# A minibinder against a Sel1 repeat family protein

The target was a Sel1 repeat family protein from Actinomycetota.

Target sequence: MNDLGALYYMGDLVEQDYAKAAELYEMAADAGCFQSIINLGYIYEYGRTGKPDHTKAYQWYSLAAALAPSSEAVYKLGDMFGRGRAVPQDKSKAYRLYERSLELVRDDVEFVQPAIRIAAMLIDPDAPSCGIDRNPLRADALSAHRDWPAHRHRQRHDVLHQAPPRGDRRPREGPQARRNGRFCD

Starting binder: LELFAGEEDDKEGIKAFRKGFEDVAREIIRRIRKKGKAKAKSKKEEEELEEEIEEKEENLKEISKLLFDDA

Structure prediction before any mutation:
């Protein structure tokens, strides 16, 4: 269900069909594959089945963060509060969500976005107005732990369909975190 | 999967989502526990299930605080 949904999402081996992908991801989630929940968030955030629906994206990302916590799901919630999408803008809450996302980053997965956001916030002159104590030493340490080459927003396994600036970089077939959570059959 | 589509009784901000979110997440956790208990064939498997459930419940509390509590 989740793997078949990914095929329709990417248009790999079959004609691309986002509505079919969403249906299959919902069936996988109902069967206990909670990794598929974040993929539903991507579908609604980017309007893959129509217009973007930030409220539905927020709902799906929140559920993903609760049931299958991942650095990506929590990071997306941080972005929603940082930009005020579906929720009122709250940069202090965005910062706390980015910190939680950083805690969840697995050693075997390169996901640097929360560290980048935190580092930027720690040196921002306006950070104290959001309740964030500036910390240039920590910002520098977070930047020094980067070891990605030059593709900080992409994995090489993204399909050519588009160069997605966000969730599509979460590989469908790349890292083992893709649909390979042991709670899927 | 029961999401909060059509479950809204208050549509003002993130407060409107908290109850629906927590209810849906708790129901899913309850279903996992029930299904896992029916499949468990040993005391060890039951203990592993209860540890998993406890982790999910703690994570739900943490996420709910991050999303809906002030500061």
């Amino acid at each position: 269900m989740n793997d078949l949904g990914a095929l329709y999402y990417m248009g790999d081996l079959v004609e691309q069909d986002y509505a079919k992908a969403a249906e299959l991801y919902e069936m996988a989630a109902d069967a206990g594959c909670f990794q598929s929940i974040i993929n539903l968030g991507y579908i609604y955030e980017y309007g893959r089945t129509g217009k973007p629906d930030h409220t539905k994206a927020y709902q799906w990302y929140s559920l993903a963060a609760a049931l299958a916590p991942s650095s990506e799901a929590v990071y997306k919630l941080g972005d929603m509060f940082g930009r005020g999408r579906a929720v009122p803008q709250d940069k202090s809450k965005a910062y706390r969500l980015y910190e939680r996302s950083l805690e969840l980053v697995r050693d075997d997965v390169e996901f640097v976005q929360p560290a980048i956001r935190i580092a930027a916030m720690l040196i921002d002159p306006d950070a104290p107005s959001c309740g964030i104590d500036r910390n240039p030493l920590r910002a520098d340490a977070l930047s020094a732990h980067r070891d990605w080459p030059a593709h900080r927003h992409r994995q090489r396994h993204d399909v050519l369909h588009q160069a997605p600036p966000r969730g599509d970089r979460r590989p469908r077939e790349g890292p083992q975190a893709r649909r390979n959570g042991r709670f899927c059959d | 999967l029961e999401l909060f589509a059509g479950e809204e009784d208050d549509k003002e901000g993130i407060k409107a989502f908290r109850k629906g979110f927590e209810d849906v997440a708790r129901e899913i956790i309850r279903r996992i526990r029930k299904k896992g208990k029916a499949k468990a064939k040993s005391k060890k498997e039951e203990e592993e299930l209860e540890e998993e459930i406890e982790e999910k419940e703690e994570n739900l509390k943490e996420i709910s605080k991050l999303l809906f509590d002030d500061a």

All structures and binding effects here were computed rather than measured, and may be mistaken.

## The helical face

The first candidate, F4S/L67Y, was predicted to bind far worse than the starting design. Binder L67 had rested against target L77, F81 and L97, while binder F4 only grazed target Q59. Tyrosine may have been too large for that hydrophobic patch, but no reliable pose emerged, and neither mutation was tested alone.

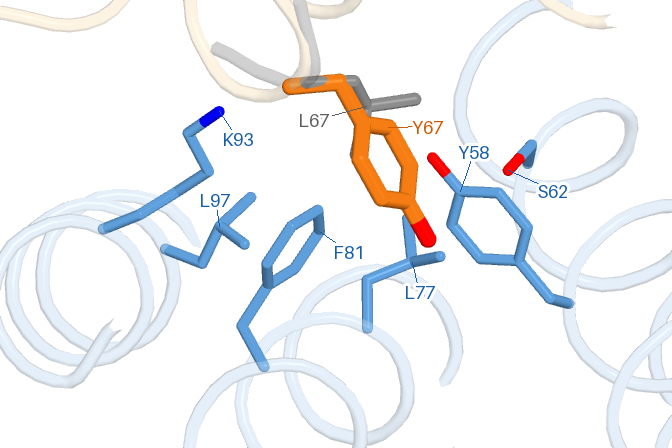
L67Y laid onto the earlier pose near target L77, F81 and L97, with the old side chain gray, the new one orange and target residues blue. Here and below, any dashes link polar atoms that lie close in one sampled model; only those that persist from model to model count as bonds in the text.

For F21R/N59L, the computed verdict was a large loss. Binder F21 had covered target S62, L63 and A66, and binder N59 had hydrogen-bonded to the backbone of target A65 and A66. The candidate could not be placed reliably; burying a charge or removing the amide could each have been responsible.

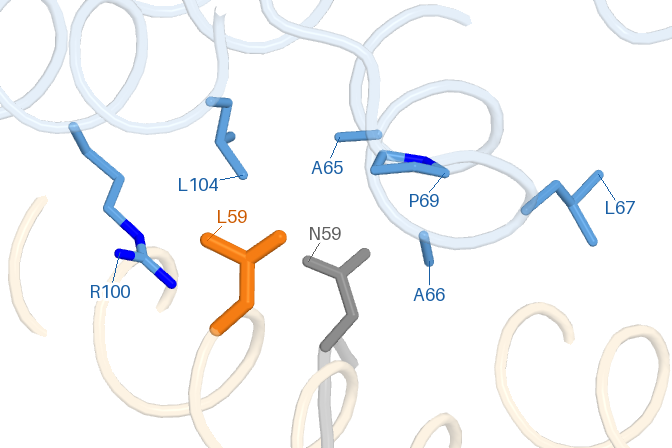
N59L beside target A65, A66 and P69.

I29Y/A71R greatly weakened predicted binding. The tyrosine kept isoleucine's contact with target L67 and added hydrogen bonds to the nearby backbone, while the arginine found no steady partner. However, the pose shifted, and binder K56 lost its hydrogen bond and binder L67 its contact with target F81, perhaps outweighing the additions.

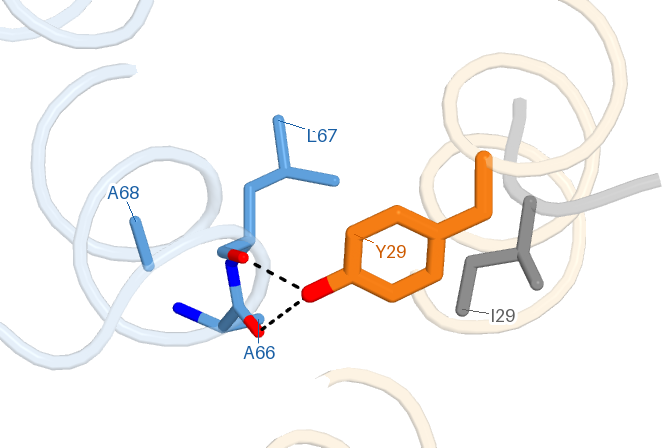
I29Y beside target A66, L67 and A68.

After L60E, modelled binding was worse than that of the incumbent, still the starting design. Leucine had only brushed target A66, whereas glutamate packed against it. Pressing a carboxylate onto a methyl group probably cost hydration without supplying a polar partner.

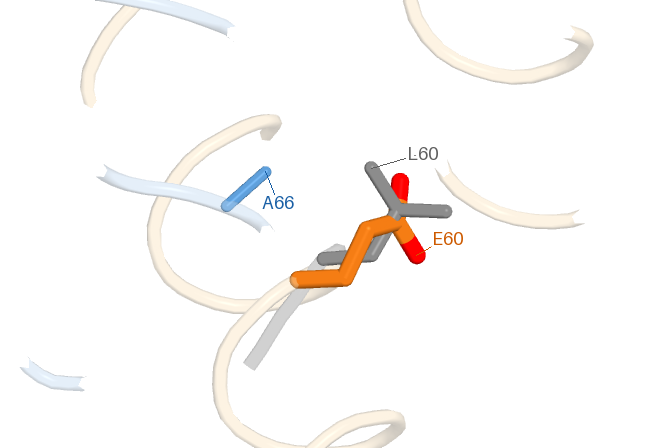
L60E beside target A66.

## The first helix and the N-terminal loop

The F17V/K35R candidate was predicted to bind more strongly and became the incumbent. Binder K35 had scarcely reached target A31; arginine lay against it and hydrogen-bonded to its backbone. Valine gave up phenylalanine's contact with target Y58. The arginine looked the likelier contributor, although the two mutations were never separated.

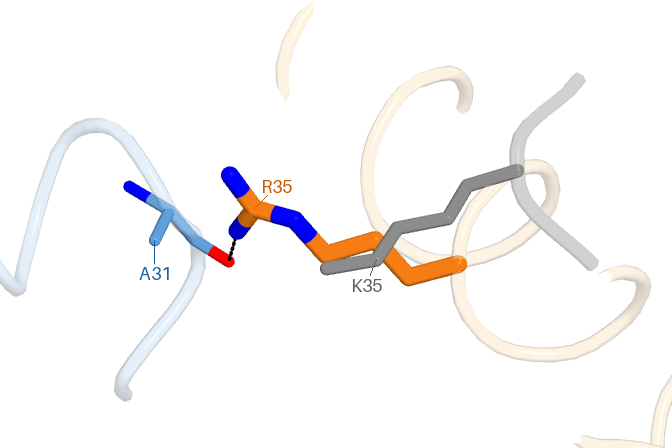
K35R beside target A31.

E7Y helped predicted binding and was carried forward. The glutamate had made no lasting contact, but tyrosine reached from the binder's loop onto target V87 and P88. Aromatic rings sit well against proline, and this added nonpolar contact plausibly explained the gain.

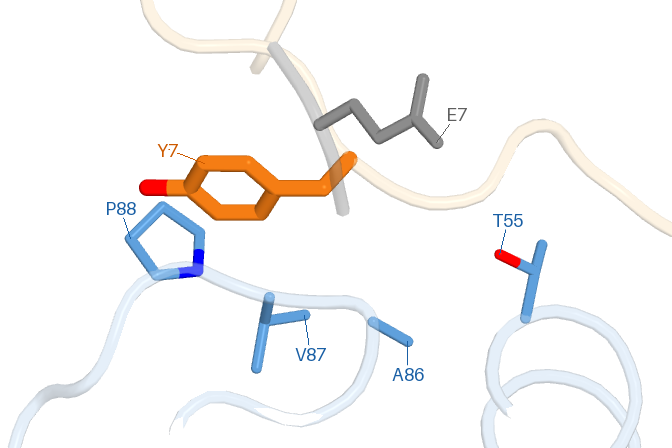
E7Y beside target V87 and P88.

## The central alanines and the surrounding rim

With I63L in place, the binder was expected to bind far worse. Isoleucine had spanned target A65 and A66, whereas leucine touched only A65, and binder N59 lost a hydrogen bond to the backbone of target A68. Since the two side chains are isomers, shape seemed to matter here beyond hydrophobicity.

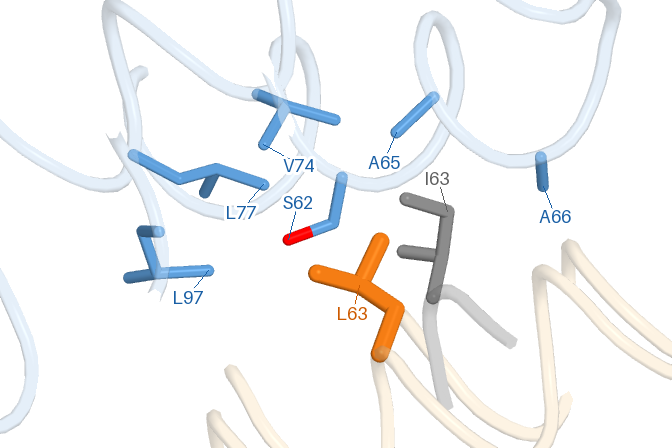
I63L beside target A65, A66 and V74.

A5K/G6P/E54K came out as a predicted gain, and all three mutations joined the incumbent. Proline settled onto target T55 and Y58, where glycine had only skimmed the surface, and may also have stiffened the loop. Binder K5 barely met target Q59, like the alanine before it, and position 54 stayed out of contact. The contacts pointed to proline, but an effect of the added positive charge could not be excluded.

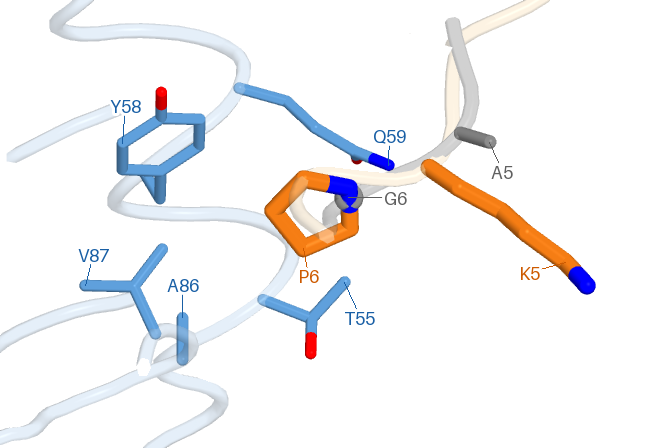
G6P and A5K near target T55, Y58 and Q59.

The modelled effect of L3R/I32H/L60W was to weaken binding sharply. Binder L3 had lain on target Q59 and W60, and binder I32 on target G32; neither replacement held a contact. The new tryptophan merely grazed target A66. Central packing on target L63 and L67 also thinned, suggesting that the rim helped seat the first helix.

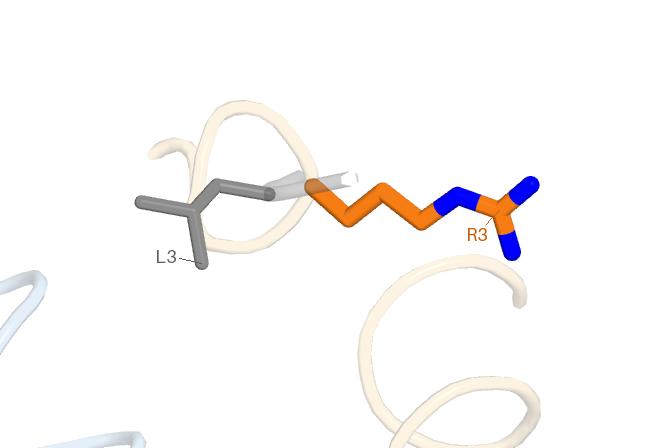
L3R, with the old binder laid onto the new pose and no target residue near enough to draw.

## The hydrophobic core

Predicted binding after R35L/L60F/L67F fell far below the incumbent's. Binder R35 and L60 had been marginal contacts by then, whereas binder L67 had packed against target F81. With no trustworthy pose, the cause remained open, although an aromatic residue at position 67 had again accompanied a large loss.

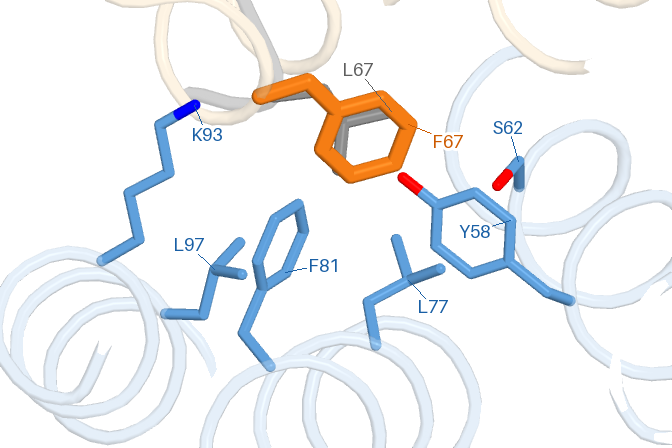
L67F among target L77, F81, K93 and L97.

The F21I/I63L/D70G candidate was computed to bind much less strongly. Binder I21 kept target S62 but no longer reached L63 or A66 as the ring had, and glycine dropped a faint contact with target R96. Leucine touched both central alanines this time, but I63L had already been costly alone, so the loss could not be assigned to F21I.

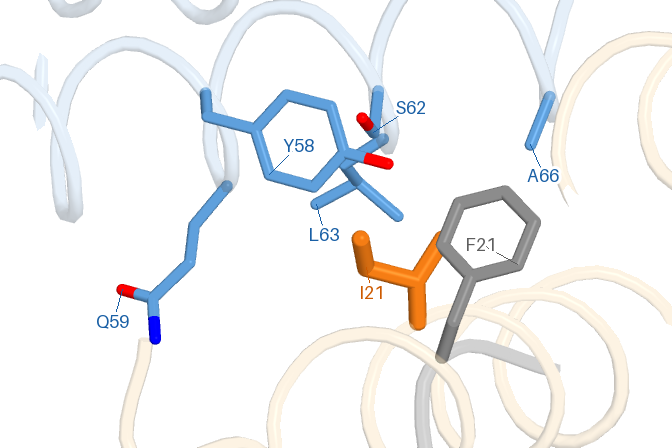
F21I beside target S62, L63 and A66.

A25I/K39H hindered predicted binding. Isoleucine pressed onto target L63, A66 and L67, which alanine had only brushed, but binder F21, V24 and I28 all lost target L63. The extra bulk may have propped its neighbours off the surface. Histidine gave up only a glancing contact with target D185.

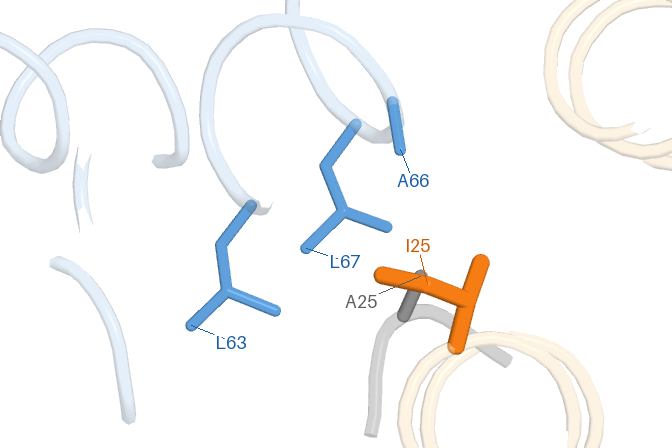
A25I against target L63, A66 and L67.

## The second helix and the chain ends

Carrying N59V, the binder was expected to bind far worse. The asparagine had hydrogen-bonded to the backbone of target A65, A66 and A68, where a helix ends and leaves carbonyls exposed. Valine, whose side chain cannot donate such bonds, leaned on target P69 in a shifted pose. Consistent with the earlier N59L candidate, this suggested that the amide held the binder in register.

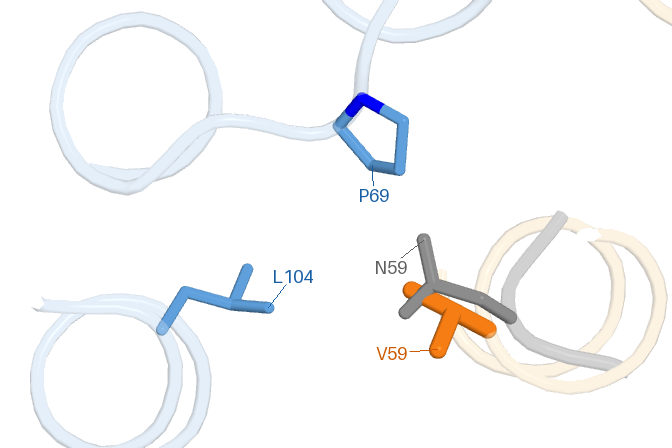
N59V near target P69 and L104, with the old binder laid onto the new pose.

The prediction for L3I/L60F was a large loss. Isoleucine preserved leucine's contacts with target Q59 and W60, and phenylalanine packed more closely on target A66. Meanwhile, binder I28 lost target L63, and binder N59 its bond to target A68. Crowding at position 60 was possible, but the contacts did not clearly explain so large a drop.

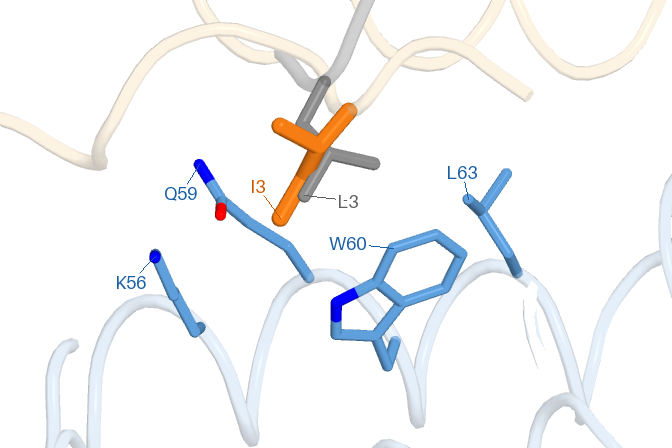
L3I beside target Q59 and W60.

A71N left predicted binding about as it was, and was not kept. Alanine had hardly touched target R96, while asparagine packed against it and hydrogen-bonded to both it and target S92. At an exposed chain end, such bonds may simply have replaced bonds to water.

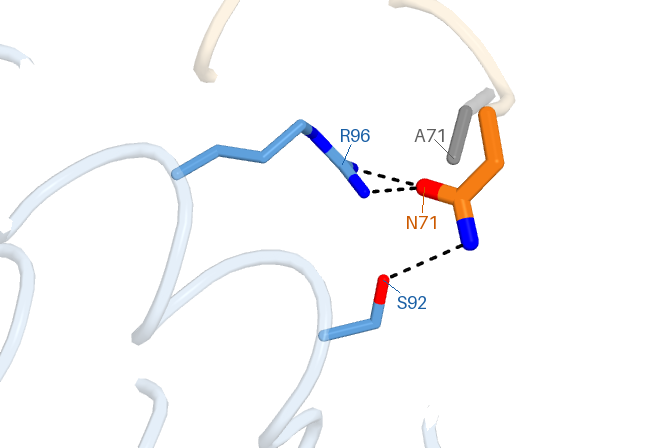
A71N beside target S92 and R96.

## The whole interface

The best design carried A5K/G6P/E7Y/F17V/K35R/E54K. It was predicted to bind far better than the start, with a confidently modelled interface.

Final binder: LELFKPYEDDKEGIKAVRKGFEDVAREIIRRIRKRGKAKAKSKKEEEELEEEIKEKEENLKEISKLLFDDA

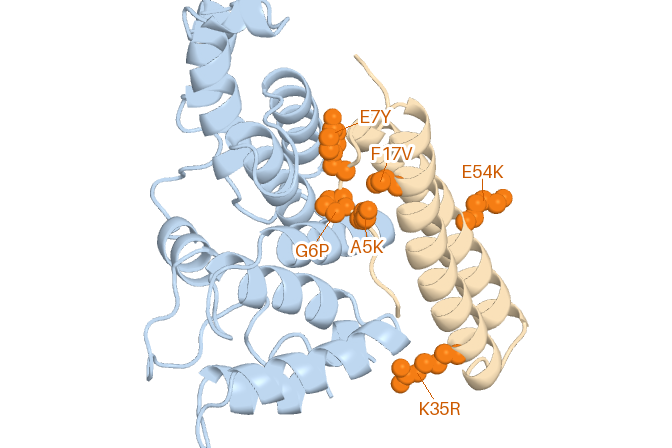
The final complex, with the target pale blue, the binder pale orange and side chains that differ from the start as orange spheres.

The predictions favored a closely fitted hydrophobic core: binder F21, V24, I28 and I29 over the patch around target L63 and L67, a β-branched isoleucine at binder position 63 on target A65 and A66, and binder leucines 66 and 67 against target L97 and F81, respectively. Among the polar contacts, the amide of binder N59 had the clearest support. The hydrogen bond from binder K56 and the salt bridge from binder E62 to target R100 were present but never tested directly. Room for improvement lay at the rim, with an aromatic ring at binder position 7 and, less certainly, proline at 6 and arginine at 35.

The predictions disfavored a nonpolar side chain at binder position 59, glutamate at 60 and leucine at 63. On the weaker evidence of combined mutations, they also argued against aromatics at 29, 60 or 67, extra bulk at 25, and replacing binder L3 or F21.